The target is a thioesterase from Alcaligenaceae.

Target sequence: MDRPVAMQAFNNAIETEKPDFETFFLARFLDLRFAYPENTCVVTFELKDFMFNPQGSLHGGIIATALDISMGHLLKHVQGPGTTLEMKTQYVKAARQGTVTCKGEFTRRGRTVSFLKSTMVDDQDQVIAFATATWMQLKSAS

Starting binder sequence: HSDEEYDDEELVRDILDDGDDDGDEGLERAERLLDLLDRPKPLLSGEQAADAERFMRYLREGIREARRRRRHQ

A model of the two together, with the target as the first chain:
Amino acid sequence: MDRPVAMQAFNNAIETEKPDFETFFLARFLDLRFAYPENTCVVTFELKDFMFNPQGSLHGGIIATALDISMGHLLKHVQGPGTTLEMKTQYVKAARQGTVTCKGEFTRRGRTVSFLKSTMVDDQDQVIAFATATWMQLKSAS
Amino acid sequence: HSDEEYDDEELVRDILDDGDDDGDEGLERAERLLDLLDRPKPLLSGEQAADAERFMRYLREGIREARRRRRHQ
Repeated sequence: MDRPVAMQAFNNAIETEKPDFETFFLARFLDLRFAYPENTCVVTFELKDFMFNPQGSLHGGIIATALDISMGHLLKHVQGPGTTLEMKTQYVKAARQGTVTCKGEFTRRGRTVSFLKSTMVDDQDQVIAFATATWMQLKSAS
Repeated sequence: HSDEEYDDEELVRDILDDGDDDGDEGLERAERLLDLLDRPKPLLSGEQAADAERFMRYLREGIREARRRRRHQ
């Protein structure tokens, strides 16, 4: 592991984090970038070796985390925060370098329950992984 | 169809119809969603618990009606 890179990521996160969407510690530590084009949420980040499994590719847990974040941020952006009730992830291809992008989308958008999906691609637009999930609104009045 | 948001009853109906009311798939999806929501949720707020109960009432009624129609066909 490149310790200076990991330390810089940690120090930046600790110095800039706020307990809120886009800015919470994990988002800062992974250096996630957010955009919301056309009823989607696009989450982009550069791979760092501290994100890798022992085989030297992006850890499946971090893949799932980024997919979940893209769906949750889309939901919050459109109609307010919710919680993941279930998520199913399919892993297609290892990723070892460069930039990856998750695109969160609604499958069905409901007042209380929504169905969402997200796909992670590399910078050659090859699919790394995808997920489907069921989300519940944290509150119905806001 | 460009509908932006379903209310609870509309979503349940849409799940059960699954575009053409094809019998088993819509019912199985609704039953799985009911099972998911009916799990113990000790960390949910009172408002979330009330919302889940309301949604489950629509699911239970829709599932009962779908099962009745299948028995009478």

All structures and binding outcomes described here were computed, not measured.

## Variant 1: E4A+I15T

Binder Glu4, in the N-terminal loop, grazed target Arg109, while Ile15 in helix 1 packed against target Phe115. Per the model, binding moved neither up nor down, and the starting design remained the running best. Ala4 still grazed Arg109, and Thr15 only brushed Phe115, suggesting that neither original side chain was essential.

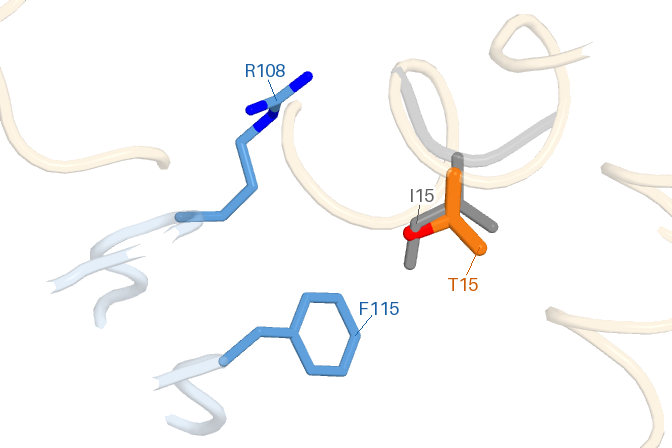
I15T beside target Arg108 and Phe115, with the old side chain gray, the new one orange and target residues blue. Each close-up shows one of several predicted models, with close polar atoms joined by dashes; the discussion ignores those that don't recur across predictions.

## Variant 2: R29S+A52W

Binder Arg29 in helix 2 lay near the like charge of target Arg108, and Ala52 in helix 3 packed against target Met136. With both substitutions present, the predicted hold loosened greatly. Ser29 made no lasting contact. Trp52 lay against target Leu85, Val113 and Thr134, while binder Leu36 lost Leu85 and Thr134. The bulky indole may have crowded out its neighbour, outweighing any relief of charge repulsion.

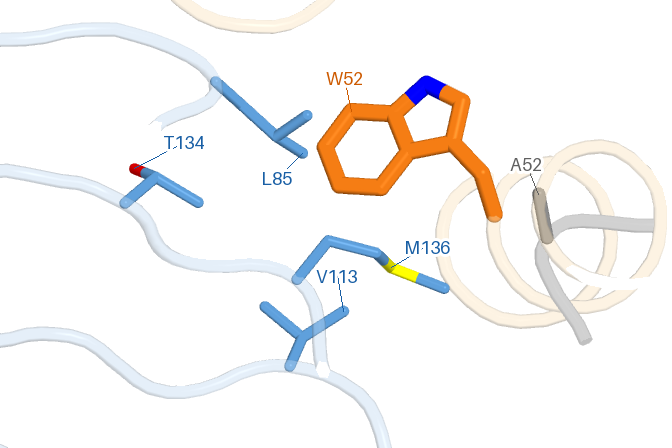
A52W with target Leu85, Val113, Thr134 and Met136.

## Variant 3: L36I+F55Y

Binder Leu36 in helix 2 rested on target Leu85, Glu86 and Thr134, and Phe55 in helix 3 on target Val113. Under this variant, the computed interaction was disfavoured. Ile36 lost Thr134, while Tyr55 added target Thr112. Despite new hydrogen bonds elsewhere, the altered branching or the added hydroxyl may have fitted these strands less well.

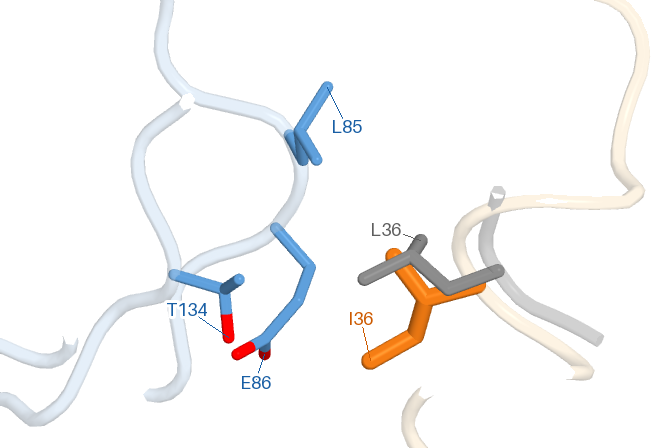
L36I with target Leu85, Glu86 and Thr134.

## Variant 4: L37V+S45N

Binder Leu37 in helix 2 skimmed target Leu85 and Met136, and loop residue Ser45 skimmed target Leu138. The pair left the predicted hold about as it was and was not kept. Val37 made only glancing contacts, and Asn45 no steady ones, so both positions appeared peripheral. Binder Leu36 lost target Thr134 here too, so that loss alone probably did not explain variant 3.

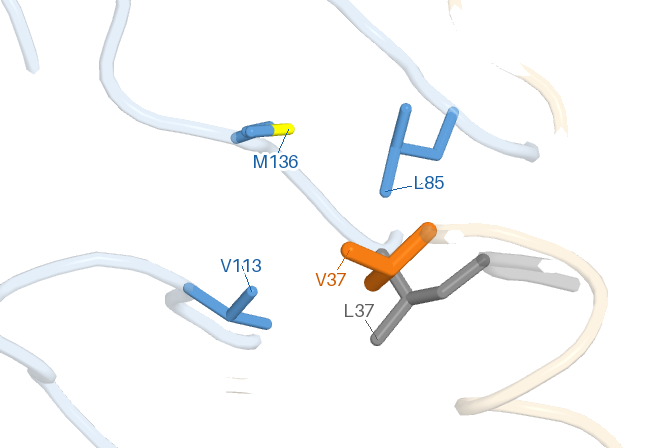
L37V with target Leu85, Val113 and Met136.

## Variant 5: D8F+E47Q

Binder Asp8 in helix 1 hydrogen-bonded to target Thr112, and Glu47 in helix 3 lightly touched target Lys139. Modelled binding moved sharply downward. The complex could not be placed reliably, leaving no contacts to interpret. Both substitutions removed a negative charge near basic target loops, which may have contributed.

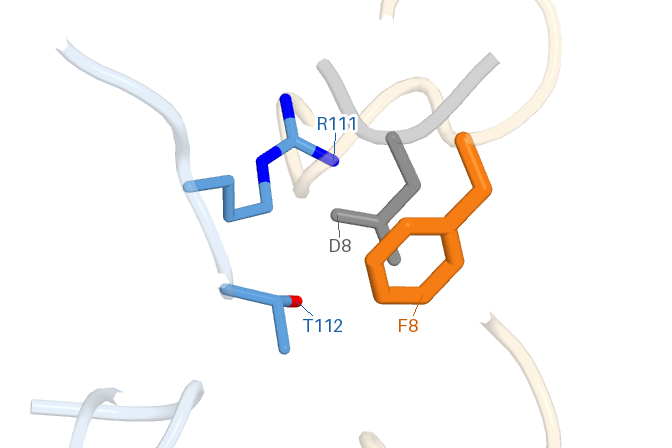
D8F, laid onto the earlier design's pose, with target Arg111 and Thr112.

## Variant 6: S2P+P40V

Neither binder Ser2, in the N-terminal loop, nor Pro40, in helix 2, touched the target consistently. With the pair in place, the predicted hold tightened, giving a new running best. Pro2 brushed target Arg109, Val40 brushed target Leu85, and binder Asp51 gained a hydrogen bond to the backbone of target Ser140. These modest contacts explained little, though moving a rigid proline may have helped the backbone settle.

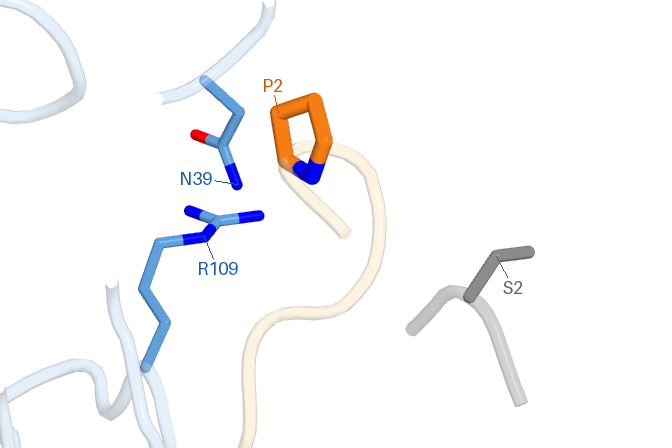
S2P, with the old binder laid onto the new pose, beside target Asn39 and Arg109.

## Variant 7: E5L+Y6L

In the binder's N-terminal loop, Glu5 formed a salt bridge with target Arg109. Tyr6 packed against target Arg108 and made backbone-to-backbone hydrogen bonds with Arg109 and Arg111. The computed interaction was favoured, and both substitutions were carried forward. Leu5 lay along target Arg109, Gly110 and Arg111, while Leu6 kept the backbone bonds. Arginine has a hydrocarbon stem as well as a charged tip, and covering those stems may have been worth more than an exposed salt bridge.

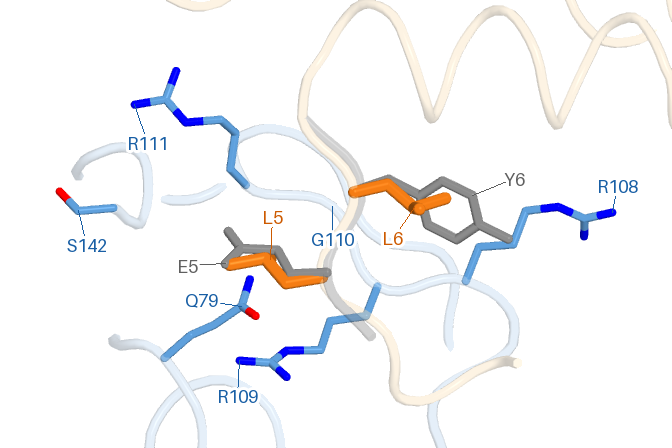
E5L and Y6L with target Gln79, Arg108, Arg109, Gly110, Arg111 and Ser142.

## Variant 8: L6Y+Q48M

Binder Leu6 held the target loop through its backbone, while Gln48 in helix 3 packed against target Leu138 and hydrogen-bonded to the backbone of Gln137. The substitutions left the modelled hold essentially unchanged and were dropped. Tyr6 kept the backbone bonds, and Met48 traded its hydrogen bond for packing on target Met136. Tolerance of the restored tyrosine hinted that Leu5 had supplied the preceding gain.

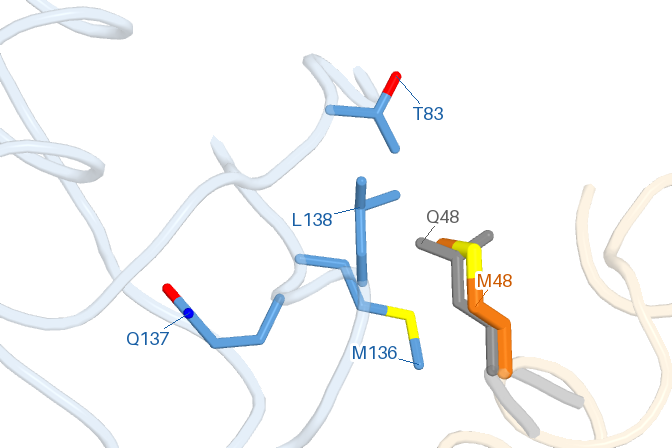
Q48M with target Thr83, Met136, Gln137 and Leu138.

## Variant 9: D8E+D14Y

In binder helix 1, Asp8 hydrogen-bonded to target Thr112, and Asp14 packed against target Arg108 and formed a salt bridge with it. Per the model, binding moved downward. Glu8 kept the hydrogen bond and added a salt bridge to target Arg111, but binder Arg54 lost its bond to Thr112. Tyr14 packed on target Arg108 and Phe115 without the charge pairing. Extra length at either position may have disturbed the fit.

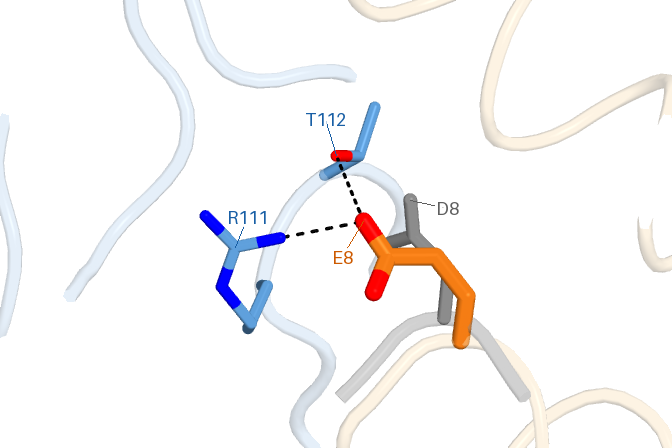
D8E with target Arg111 and Thr112.

## Variant 10: Q48G+F55G

In binder helix 3, Gln48 engaged target Gln137 and Leu138, and Phe55 covered target Val113. With both replaced, the predicted hold loosened. Gly48 only grazed target Met136, and Gly55 had no steady partner. Lost packing was a likely cause, and glycine also tends to destabilise helices.

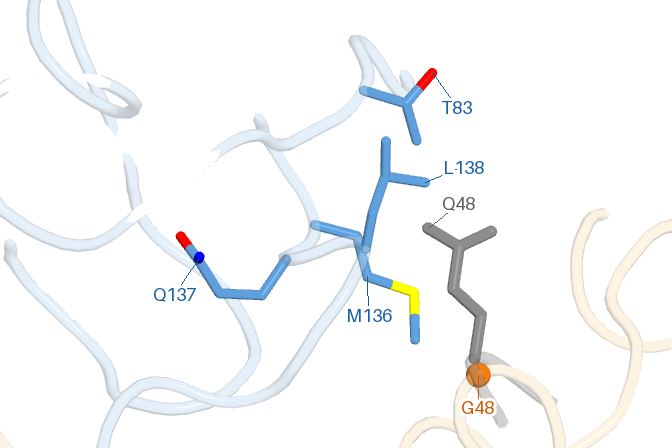
Q48G with target Thr83, Met136, Gln137 and Leu138.

## Variant 11: E4V+L37M

Binder Glu4 and Leu37 made only light contact with target Arg109 and Leu85, respectively. Under this variant, the computed interaction was largely unaffected, and the running best stood. Val4 stayed marginal, and Met37 reached target Val113 without evident benefit. Both positions again seemed permissive.

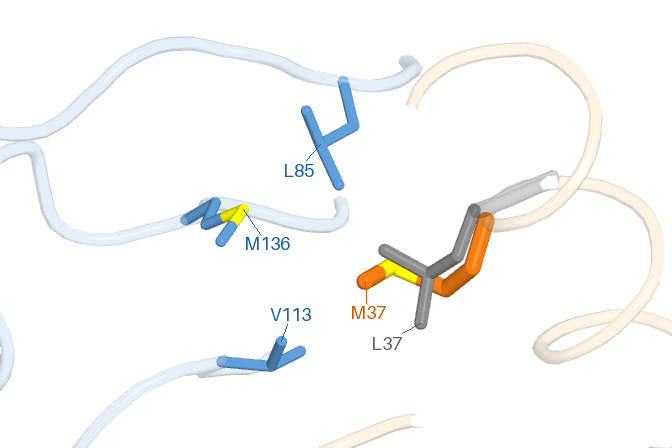
L37M with target Leu85, Val113 and Met136.

## Variant 12: L6A+L33R

Binder Leu6 made backbone bonds to target Arg109 and Arg111, and Leu33 in helix 2 packed against target Phe115. The pair left the predicted hold far looser. Ala6 and Arg33 both retained those contacts, so the contacts alone did not explain the drop. Arg33 may have been penalised for bringing a positive charge onto a hydrophobic patch near target Arg108, although a cost from shortening Leu6 could not be excluded.

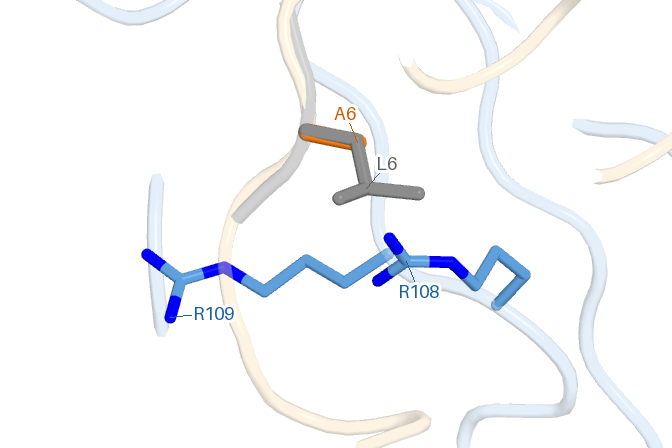
L6A with target Arg108 and Arg109.

## Variant 13: D7T+D8F

Binder Asp7, just before helix 1, grazed target Arg111, and Asp8 hydrogen-bonded to target Thr112. Modelled binding fell steeply. Thr7 still grazed Arg111. Phe8 packed against Arg111 and Thr112 without the hydrogen bond, and binder Arg54 lost its bonds to target Thr112 and Ser140. Although never tested alone, D8F also appeared in variant 5, suggesting that a large nonpolar ring disrupted this polar network.

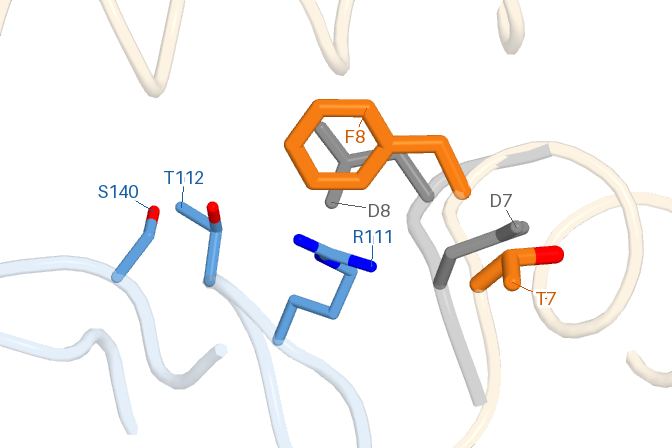
D8F and D7T with target Arg111, Thr112 and Ser140.

## Variant 14: P2M+D3N

Near the binder's N terminus, Pro2 packed against target Thr107, while Asp3 hydrogen-bonded to target Asn39 and, through a backbone bond, to Arg109. With these substitutions, the predicted hold stayed about level, and neither was kept. Met2 skimmed target Phe106 through Arg109. Asn3 lost the bond to Asn39 but retained the one to Arg109, suggesting that backbone placement mattered more here than side-chain identity.

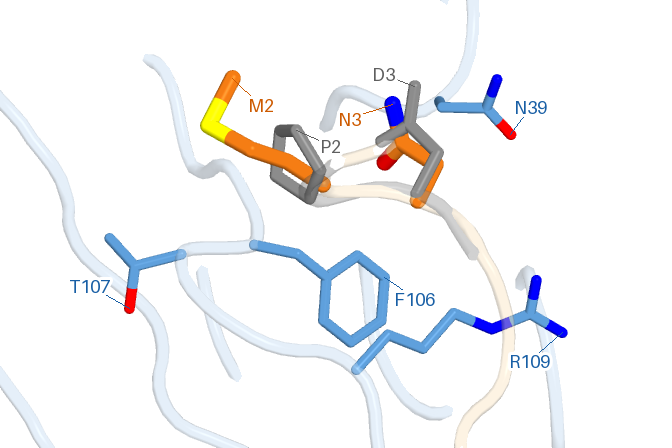
D3N and P2M with target Asn39, Phe106, Thr107 and Arg109.

## Variant 15: L11I+F55A

Binder Leu11 in helix 1 packed against target Arg108 and Val113, and Phe55 also covered Val113. The computed interaction was disfavoured. Ile11 exchanged Val113 for target Phe115, and Ala55 only brushed target Thr112. Binder Leu37 reached Val113, but probably could not replace both lost contacts.

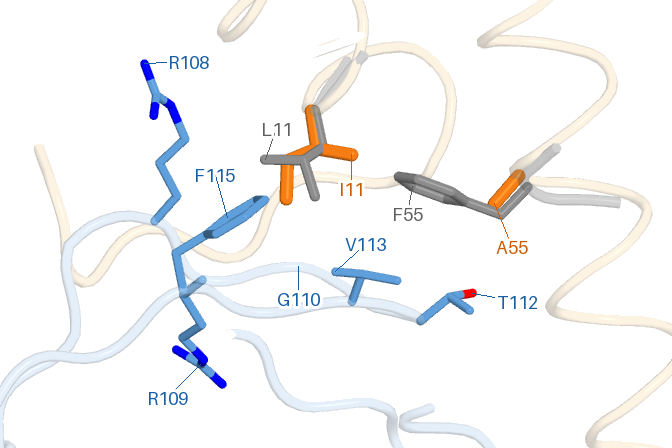
L11I and F55A with target Arg108, Arg109, Gly110, Thr112, Val113 and Phe115.

## Variant 16: L11F+D14S

Binder Leu11 lay on target Arg108 and Val113, and Asp14 formed a salt bridge with Arg108. The pair left the predicted hold tighter and became the running best. Phe11 spread across target Arg108, Arg109, Gly110, Val113, Ser114 and Phe115. Ser14 hydrogen-bonded to Arg108, which kept a salt bridge with binder Asp18. The broad ring probably filled this surface better, perhaps helped by a small polar neighbour.

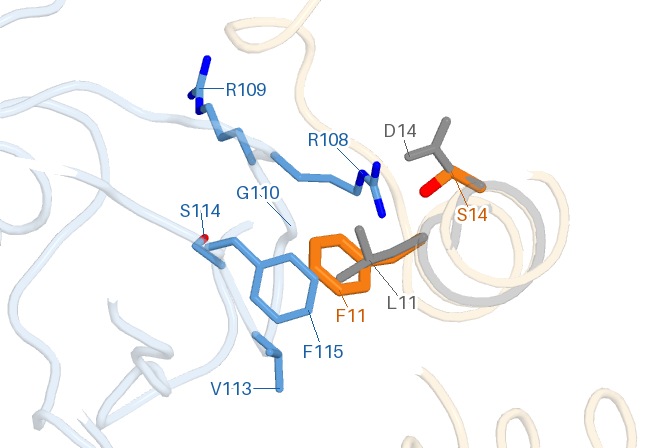
L11F and D14S with target Arg108, Arg109, Gly110, Val113, Ser114 and Phe115.

## The resulting design

The best design overall carried S2P+E5L+Y6L+L11F+D14S+P40V. It was predicted to bind far better than the start, with a confidently modelled interface.

Final binder sequence: HPDELLDDEEFVRSILDDGDDDGDEGLERAERLLDLLDRVKPLLSGEQAADAERFMRYLREGIREARRRRRHQ

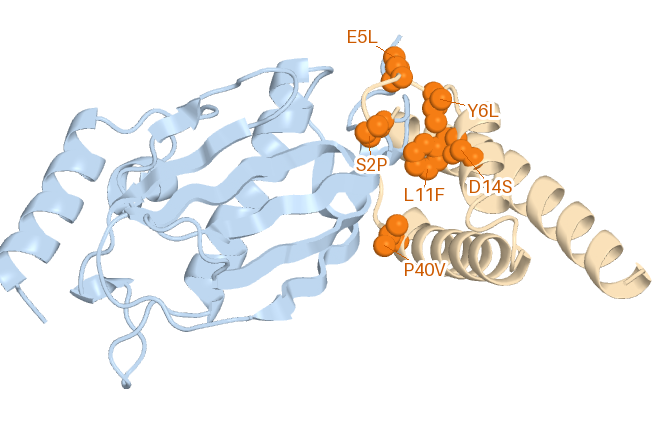
The whole final complex, with the target pale blue, the binder pale orange and side chains that differ from the start as orange spheres.

## What the target wanted

The predictions centred on the target's Arg108 to Phe115 stretch. They favoured a binder loop that paired its backbone with target Arg109 and Arg111, leucine at binder position 5 along the arginine stems, and phenylalanine at 11 across the adjoining strands. Short polar side chains suited binder positions 8 and 14, facing target Thr112 and Arg108.

Hydrophobic residues completed the modelled interface: binder Leu33 on target Phe115, Leu36 on Leu85, a small Ala52 on Met136, and Phe55 on Val113. Binder positions 2 to 4, 37 and 45 tolerated change, and 48 accepted glutamine or methionine.

Since substitutions always came in pairs, individual effects remained inferences. The predictions argued against bulky rings at binder positions 8, 14 and 52, a positive charge at 33, and replacing Phe55. They did not reliably reward salt bridges, even on this arginine-rich surface.